# Redesigning an antibody against an actinomycete MFS transporter

The target is a major facilitator superfamily (MFS) transporter from Actinomycetes, and the sequence used here may represent a single domain.

Target sequence: MHWPAPVMVLDPSASTGPVLVTVEYRVPADHADAFTDAMEAVGRSRLRTGALRWDLFRDGSQPDTYLEVFAVAPWEEHERQHSGRLTGYDRSAEEKARSLLDPGHPFKVSHYLPARRNSG

The binder is an antibody Fv, with heavy and light variable domains.

Starting design: VH: QVQLQQSGAELAKPGASVNLSCKASGYTFTDHAIHWVKQRPGQGLEWIGYIYPKDGSTSYNQQFKDKATLTADKSSSTAYMQLSRLTYEDSSVYYCARQGVFSDDDDEAHHVWGTGTTVTVSS VL: DVLMTQIPLSLPVSLGDQASISCRSSQNLVYSNGKNYLEWYLQKPGQSPKLLIYKASNRASGVPDRFSGSGSGTDFTLKISRVEAEDLGVYYCFQTFHYPRTFGSGTKLEIK

In silico complex, binder last:
């Protein structure tokens, strides 16, 4: 697993739509290019292992803050992505990206479920 | 207990290089960044940069990018700063400091500073 | 670079007085988690700096409760409710959000 198991208040198994995953990073200014390069490999890994799309953005008001955004199929598929599809190359790409972060600001993972609940 | 023991005073000539050491004890060296700070006599503090000993990654204040080189030796739990092409303006006290860990349990967030190394550049 | 402005630069006091030191950042120090990445340090003569306050308002371990930090965004204050002799020295604010990290110019707390 690349990050701690999420604390979920809502039941993700009750959703039929995609889960949006965001990862917020603080990156020292002199790591910007290296981090972006490393994250391209991370993005390819996410797409290879089931993400429906992937993007990386910078916060326009806090330029050293980055947001990785990707959508995955329902929660059970997202859990499988975390548990077993990664190669040694994929793990190395994530380790490289993590090494470039500000050590005083750990990355933060959020999961967003579709706003509408399943119809009964 | 967490301690950062810094090397002794350095006397150097302009143009030379010096290597300052910061030996850590009382914690897992690879788990915390080591920061370096400059203080000119009777003046304020300037942040130089940090090294994360786990993988050797560094970040520098642009003002010091061509002046300071940060390294770490995991086997001896020692961080190093090399100052190159010394000038009289490099005469200062240099501190190392361990960055604390910020978590939901903030009572473990302790920043620890070394005792400082005085560098004097004179001809 | 983010400029950290401290006022006053020198603060003469009598023991037992309240002291108040201001720090203004040229840029916002609030992160998306709602926390202000601002620290306060005390440096006594001949010693290394010692952390007093982190995240603007949290006292570091072992720091007496006569020290308090407040403020948010760009304006921060350190207060000492009753100055003791051991509190004398130079106080620095330090921002850890923007790169490079930057210190204030310092406030010397001294006896009248």
């Amino acid at each position: 697993m690349h990050w701690p198991a999420p604390v979920m208040v809502l039941d993700p198994s009750a959703s039929t739509g995609p889960v949006l995953v965001t990862v917020e990073y603080r990156v020292p200014a002199d790591h910007a290019d290296a981090f972006t390069d490393a994250m391209e490999a991370v993005g390819r890994s996410r797409l290879r292992t089931g993400a429906l799309r992937w993007d990386l953005f910078r916060d326009g008001s806090q330029p050293d803050t980055y947001l990785e955004v990707f959508a995955v199929a329902p929660w059970e598929e997202h859990e499988r992505q975390h548990s077993g599809r990664l190669t040694g190359y994929d793990r190395s790409a994530e380790e490289k990206a993590r090494s470039l972060l500000d050590p005083g600001h750990p990355f933060k993972v959020s999961h967003y479920l579709p706003a509408r609940r399943n119809s009964g | 207990q967490v301690q950062l023991q810094q090397s002794g005073a350095e006397l150097a000539k302009p143009g030379a290089s010096v290597n300052l050491s910061c030996k850590a004890s009382g914690y897992t060296f690879t788990d915390h960044a080591i920061h370096w700070v400059k203080q000119r006599p009777g003046q304020g503090l300037e942040w130089i940069g940090y090294i994360y000993p786990k993988d050797g990654s560094t970040s520098y204040n642009q003002q010091f990018k061509d002046k300071a080189t940060l390294t770490a030796d995991k086997s001896s739990s020692t961080a190093y700063m090399q100052l190159s092409r010394l000038t009289y303006e490099d005469s200062s006290v240099y501190y190392c400091a361990r960055q604390g860990v910020f978590s939901d349990d903030d009572d473990e967030a302790h920043h620890v500073w070394g005792t400082g190394t005085t560098v004097t550049v004179s001809s | 670079d983010v400029l950290m402005t401290q006022i006053p630069l020198s603060l003469p006091v009598s023991l037992g007085d309240q002291a108040s030191i201001s720090c203004r950042s040229s840029q916002n120090l609030v992160y998306s988690n709602g926390k202000n990445y601002l620290e306060w340090y005390l440096q006594k003569p001949g010693q290394s700096p010692k952390l007093l306050i982190y995240k603007a308002s949290n006292r570091a371990s072992g720091v007496p409760d006569r020290f308090s930090g407040s403020g948010s965004g760009t304006d921060f204050t350190l207060k000492i409710s009753r100055v003791e002799a051991e509190d004398l020295g130079v106080y620095y604010c330090f921002q850890t959000f923007h790169y490079p990290r930057t210190f204030g110019s310092g406030t010397k707390l001294e006896i009248k």

The site combines strand residues Glu24 and Arg26, the stretch from Pro28 to His31, loop residues Gln62 and Asp64, and a segment running from helical Ser99 through a loop to Pro106. Numbering is sequential along each chain. Antibody residues are marked heavy or light, and unmarked residues belong to the target.

All structures and effects come from computational prediction and comparison, not from measurement. Each mutant is made from, and judged against, the best design so far, called the baseline.

## Mutant 1

The first replacement is light tyrosine 37 to asparagine, in CDR-L1, where the ring packs against His105.

Predicted binding is improved, and this mutant becomes the baseline. The amide hydrogen bonds to His105, while heavy Gln99 gains contacts with Asp102 and Gly104, and heavy Phe102 forms a backbone hydrogen bond with Gly104. The smaller residue may let CDR-H3 settle against this target loop.

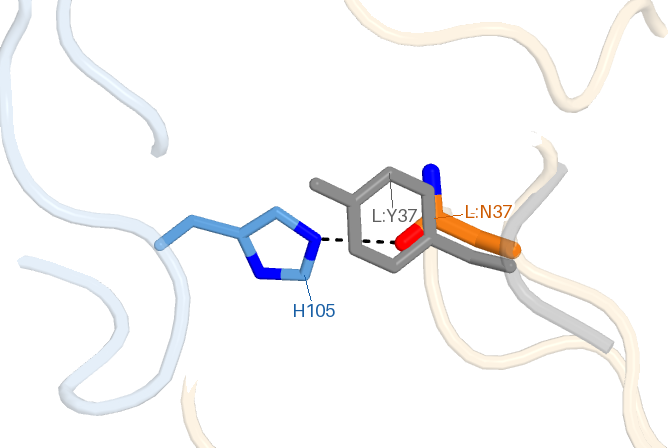
Light tyrosine 37 to asparagine beside His105, with the old side chain gray, the new one orange and target residues blue. Dashes in these pictures mark polar contacts in a single prediction; the text counts only contacts that most of the models share.

## Mutant 2

In CDR-L3, light tyrosine 99 is changed to histidine. The tyrosine rests on Pro28, Ala29 and Asp102, and hydrogen bonds to Asp102 and, through its backbone, to Asp64.

The modelled interface deteriorates. Histidine keeps only the packing on Pro28 and Ala29, and heavy Gln99 also loses its bond to Asp102. In this background, new contacts with Ser99 and His105 apparently do not compensate.

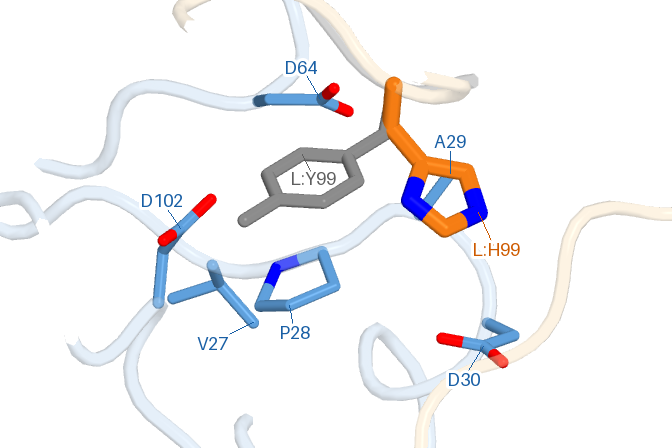
Light tyrosine 99 to histidine, with Pro28, Ala29, Asp64 and Asp102.

## Mutant 3

Three CDR-H2 replacements, heavy tyrosine 52 to arginine, aspartate 55 to serine and serine 59 to tyrosine, accompany light phenylalanine 97 to tyrosine. Heavy Tyr52 touches Pro103, heavy Asp55 touches Ser99, and heavy Ser59 lies on Pro28 and hydrogen bonds to Asp30. Light Phe97 contacts Arg26, Gln62 and His105.

Predicted affinity falls. Heavy Arg52 bonds to the backbone of Ser99 and Leu101, and light Tyr97 bonds to Gln62. However, both hydrogen bonds to Asp30, from heavy Ser59 and the heavy Tyr60 backbone, disappear, as does the backbone bond from light position 97 to Arg26. These losses may outweigh the gains, though no single replacement can be blamed.

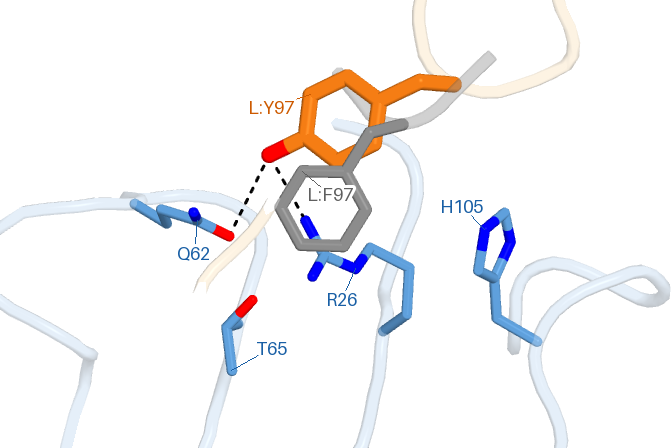
Light phenylalanine 97 to tyrosine, with Arg26, Gln62, Thr65 and His105.

## Mutant 4

Heavy serine 57, which hydrogen bonds to the backbone of Ser99 from CDR-H2, is changed to valine.

Predicted binding is essentially unchanged, so the baseline stays. Valine has no hydroxyl and only grazes His31 and Ser99. New packing on His105 and Pro106 may offset the lost hydrogen bonds here and at Leu101 and Asp102.

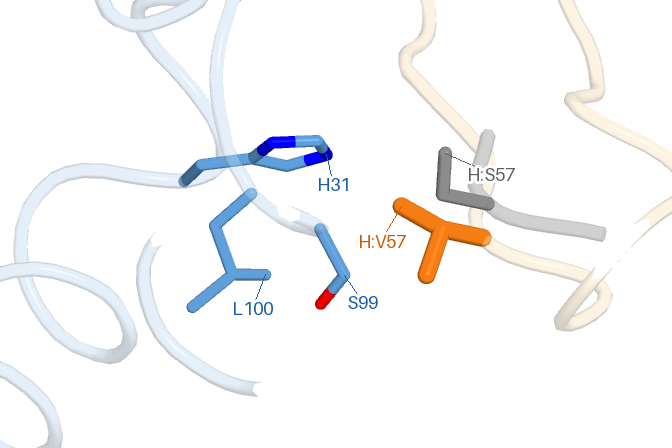
Heavy serine 57 to valine, with His31, Ser99 and Leu100.

## Mutant 5

This mutant combines heavy serine 57 to valine, heavy valine 101 to isoleucine, light tyrosine 31 to aspartate and light tyrosine 99 to histidine. Heavy Ser57 and light Tyr99 have the contacts described above, heavy Val101 brushes Gly104, and light Tyr31 lies against Arg26 and His105.

The combination is computed to be favorable, and all four replacements enter the baseline. Heavy Val57 packs on Ser99, and light His99 on Pro28, Ala29 and Asp30. Heavy Ile101 makes no lasting contact, and light Asp31 only skims His105. The contacts do not explain the gain, but context evidently matters, since light His99 alone is predicted to be harmful.

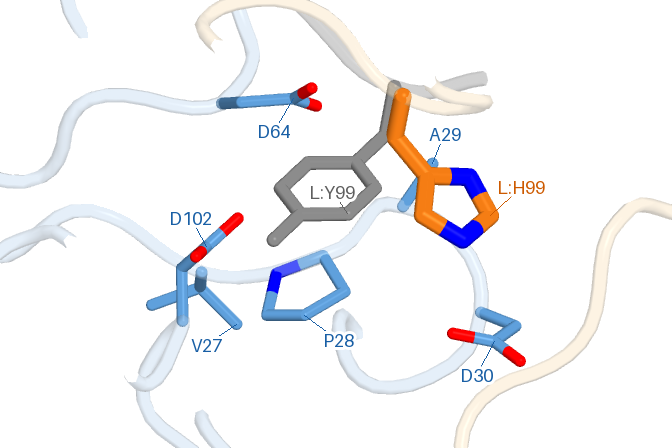
Light tyrosine 99 to histidine, with Pro28, Ala29, Asp30 and Asp102.

## Mutant 6

The replacement is heavy glutamate 108 to aspartate, at a CDR-H3 position with no consistent target contact.

It is predicted to be harmless but brings no gain and is not kept. Aspartate preserves the charge and likewise stays clear of the target, although heavy Asp55 loses its bond to Ser99.

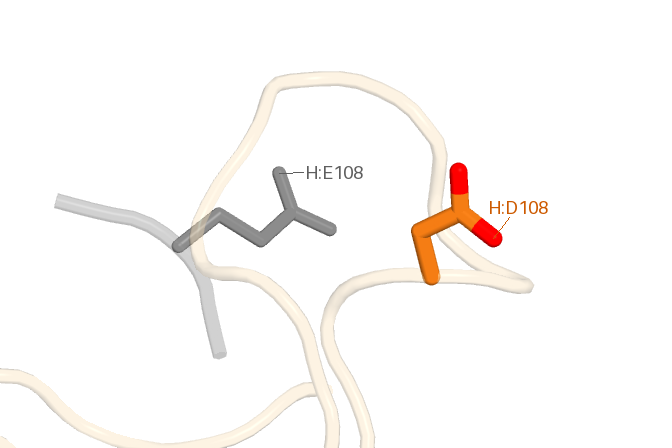
Heavy glutamate 108 to aspartate, with the old binder laid onto the new pose and no target residue close enough to draw.

## Mutant 7

Light threonine 96 to valine exchanges a hydroxyl for a methyl group in CDR-L3. The threonine's backbone hydrogen bonds to His105.

Predicted affinity holds steady, and the baseline is retained. Valine makes the same bond, probably because a similarly shaped side chain leaves the backbone in place.

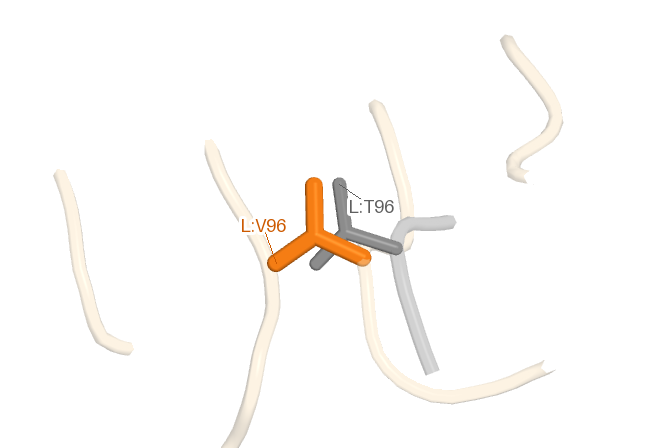
Light threonine 96 to valine, with no target residue close enough to draw.

## Mutant 8

Heavy aspartate 55 to isoleucine and phenylalanine 102 to leucine are joined by light threonine 96 to arginine and phenylalanine 97 to threonine. Heavy Asp55 bonds to Ser99, while heavy Phe102 has no regular partner. The backbones of light Thr96 and Phe97 bond to His105 and Arg26, respectively, and the latter's ring touches Arg26, Gln62 and His105.

Predicted binding is greatly reduced, and the antibody can no longer be placed reliably. Losing the light-chain ring while adding a bulky charge next door is a plausible cause, but the four effects cannot be separated.

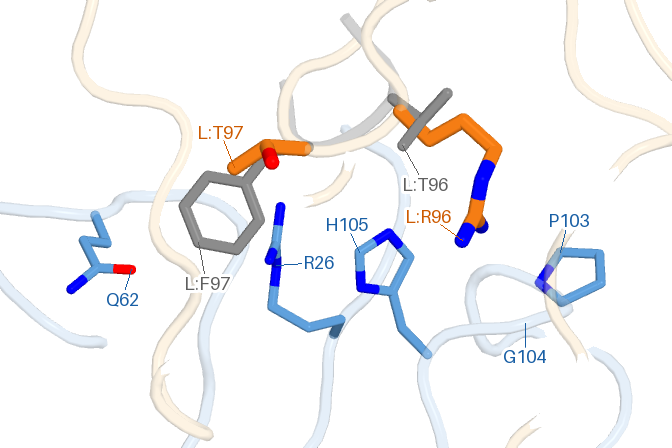
Light phenylalanine 97 to threonine and threonine 96 to arginine, with Arg26, Gln62, Gly104 and His105.

## Mutant 9

Light lysine 55 to glutamate reverses a charge in CDR-L2, where the lysine just reaches Gly104.

The modelled interface is about as good as before, and the lysine stays. Glutamate finds no stable partner, suggesting that charge matters little at this peripheral position.

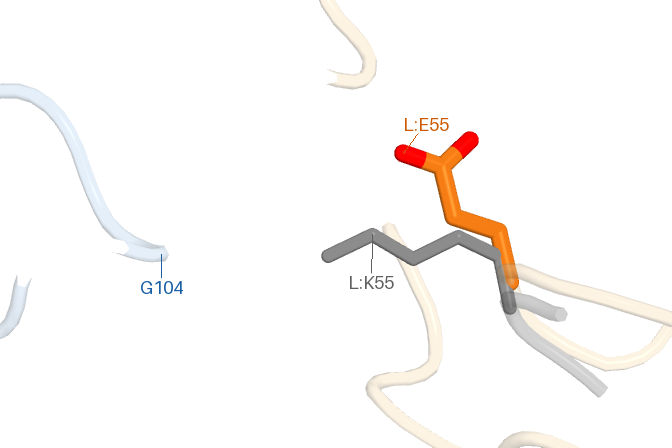
Light lysine 55 to glutamate, near Gly104.

## Mutant 10

Next comes light phenylalanine 97 to tryptophan. The phenylalanine packs against Arg26, Gln62 and His105, and its backbone bonds to Arg26.

Predicted affinity rises, giving a new baseline. Tryptophan keeps the Arg26 and His105 contacts and adds a hydrogen bond to Gln62. Elsewhere, heavy Tyr52 gains packing on Ser99, heavy Val57 on Leu100, and light Asn33 on Lys108. The indole probably suits this spot because it offers both a broad face and a hydrogen bond donor.

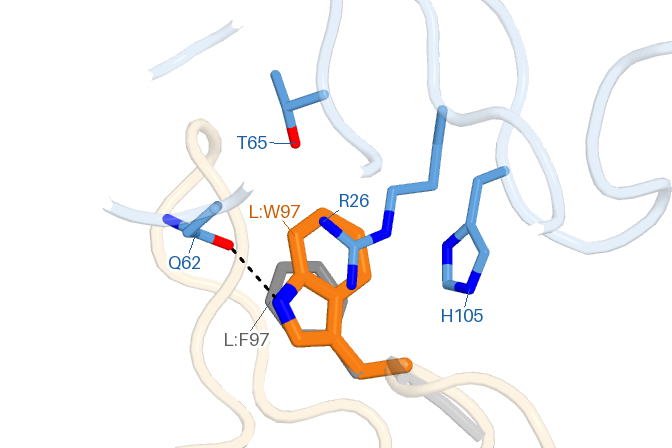
Light phenylalanine 97 to tryptophan, with Arg26, Gln62, Thr65 and His105.

## Mutant 11

Light asparagine 37 to tyrosine restores the starting residue. In the current baseline, the asparagine packs against His105.

Predicted binding shows no clear change, so asparagine remains. Tyrosine packs on His105 too. The advantage of asparagine in mutant 1 therefore seems to depend on its surroundings, which have since changed.

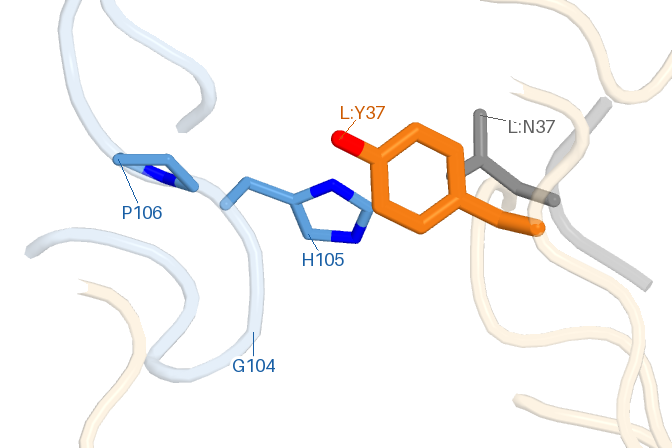
Light asparagine 37 to tyrosine, with Gly104, His105 and Pro106.

## Mutant 12

Heavy serine 59 to tyrosine is now made alone. The serine touches Pro28 and hydrogen bonds to Asp30.

This replacement is computed to be unfavorable. The ring spreads over Pro28, Asp30 and His31, and light His99 gains a bond to Asp102. Yet, as in mutant 3, both heavy-chain bonds to Asp30 vanish and heavy Tyr50 leaves Pro28. Light Trp97 also loses its bond to Gln62. The bulky ring probably pushes its neighbors away from their partners.

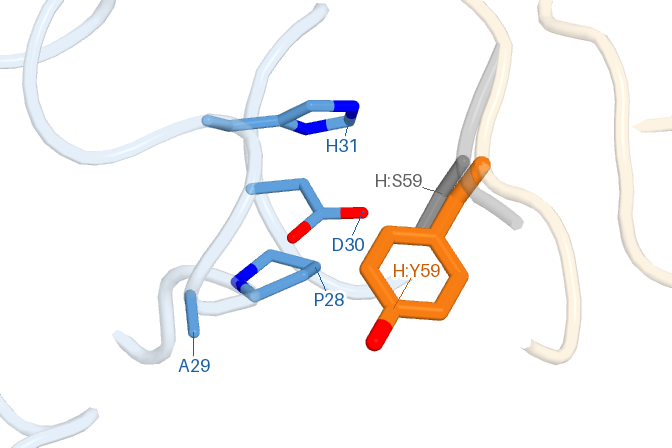
Heavy serine 59 to tyrosine, with Pro28, Ala29, Asp30 and His31.

## Mutant 13

In CDR-H1, heavy alanine 33, which sits against Pro103, is changed to leucine.

The larger side chain is predicted to be harmful. Leucine still touches Pro103, but heavy Tyr50 loses its contacts with Pro28 and Leu101, and heavy Tyr52 leaves Ser99. The space seems to fit little more than a methyl group.

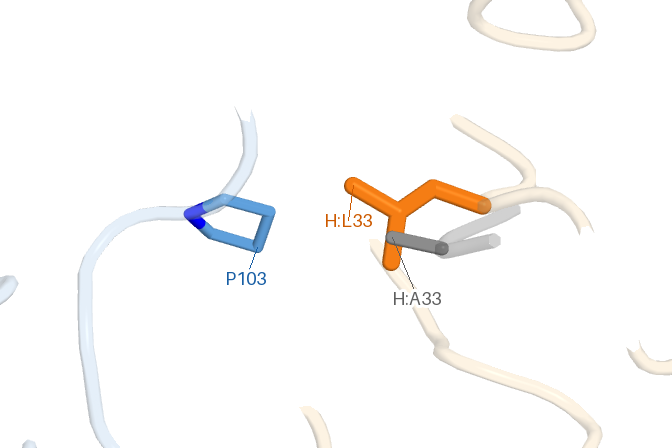
Heavy alanine 33 to leucine, against Pro103.

## Mutant 14

Heavy glycine 100 to alanine adds a methyl group in CDR-H3, at a position without sustained target contact.

Predicted affinity stays level, and glycine is retained. Alanine makes no lasting contact either. CDR-H2 loses some contacts with Ser99 and Leu100, suggesting that these contribute little.

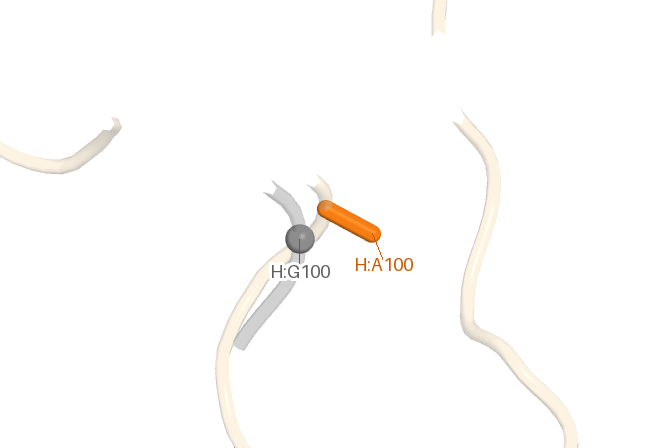
Heavy glycine 100 to alanine, with no target residue close enough to draw.

## Mutant 15

The replacements are heavy tyrosine 50 to valine, heavy valine 57 to lysine, light asparagine 37 to tryptophan and light arginine 101 to tryptophan. Heavy Tyr50 packs on Pro28 and Pro103 and bonds to the Leu101 backbone. Heavy Val57 touches Leu100, light Asn37 touches His105, and light Arg101 forms a salt bridge with Asp102.

The modelled interface deteriorates sharply, leaving no dependable binding arrangement. Removing both the ring between the prolines and the salt bridge is a likely cause, although neither loss is tested alone.

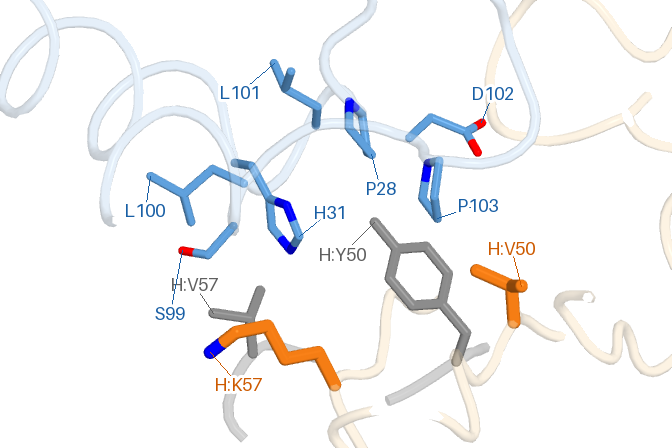
Heavy tyrosine 50 to valine and valine 57 to lysine, with Pro28, Leu100, Leu101 and Pro103.

## Mutant 16

Heavy tyrosine 50 to methionine, aspartate 55 to valine and phenylalanine 102 to histidine come with light tryptophan 97 to serine. Heavy Tyr50 contacts Pro28, Leu101 and Pro103, heavy Asp55 bonds to Ser99, and heavy Phe102 rests on Pro106. Light Trp97 engages Arg26, Gln62 and His105.

Predicted affinity falls steeply, and no trustworthy complex emerges. Methionine and serine probably cannot replace the flat surfaces and hydrogen bonds of the two rings, but the other replacements may also contribute.

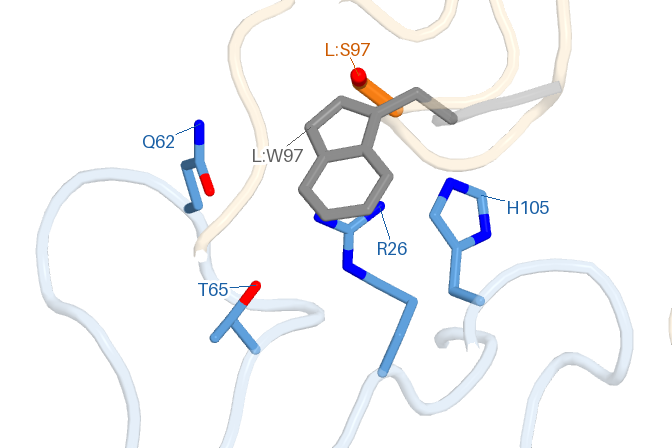
Light tryptophan 97 to serine, with Arg26, Gln62, Thr65 and His105.

## The final design and what the target favors

The best design is mutant 10, which carries heavy Val57 and Ile101 with light Asp31, Asn37, Trp97 and His99. Its predicted binding is greatly improved over the start, though the modelled interface is only moderately certain.

Final design: VH: QVQLQQSGAELAKPGASVNLSCKASGYTFTDHAIHWVKQRPGQGLEWIGYIYPKDGVTSYNQQFKDKATLTADKSSSTAYMQLSRLTYEDSSVYYCARQGIFSDDDDEAHHVWGTGTTVTVSS VL: DVLMTQIPLSLPVSLGDQASISCRSSQNLVDSNGKNNLEWYLQKPGQSPKLLIYKASNRASGVPDRFSGSGSGTDFTLKISRVEAEDLGVYYCFQTWHHPRTFGSGTKLEIK

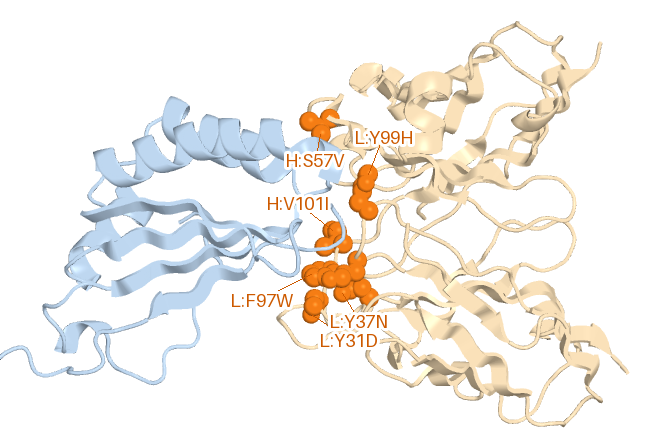
The final complex, with the target pale blue, the binder pale orange and side chains that differ from the start as orange spheres.

The predictions favor a large aromatic residue at light position 97, with tryptophan the best tried, covering Arg26 and His105 while bonding to Gln62. They favor small residues in two places: heavy Ala33 against Pro103, and heavy Ser59, which bonds to Asp30 and leaves room for the heavy Tyr60 backbone to do the same. Heavy Tyr50 across Pro28 and Pro103, and the positive light Arg101 opposite Asp102, also appear worth keeping, though that evidence comes only from combined replacements.

Preferences at light positions 37 and 99 depend on context, while heavy 57, 100 and 108 and light 55 and 96 tolerate the single replacements tried. The predictions argue against adding bulk at heavy 33 or 59, and against combinations that remove the rings at heavy 50 or light 97.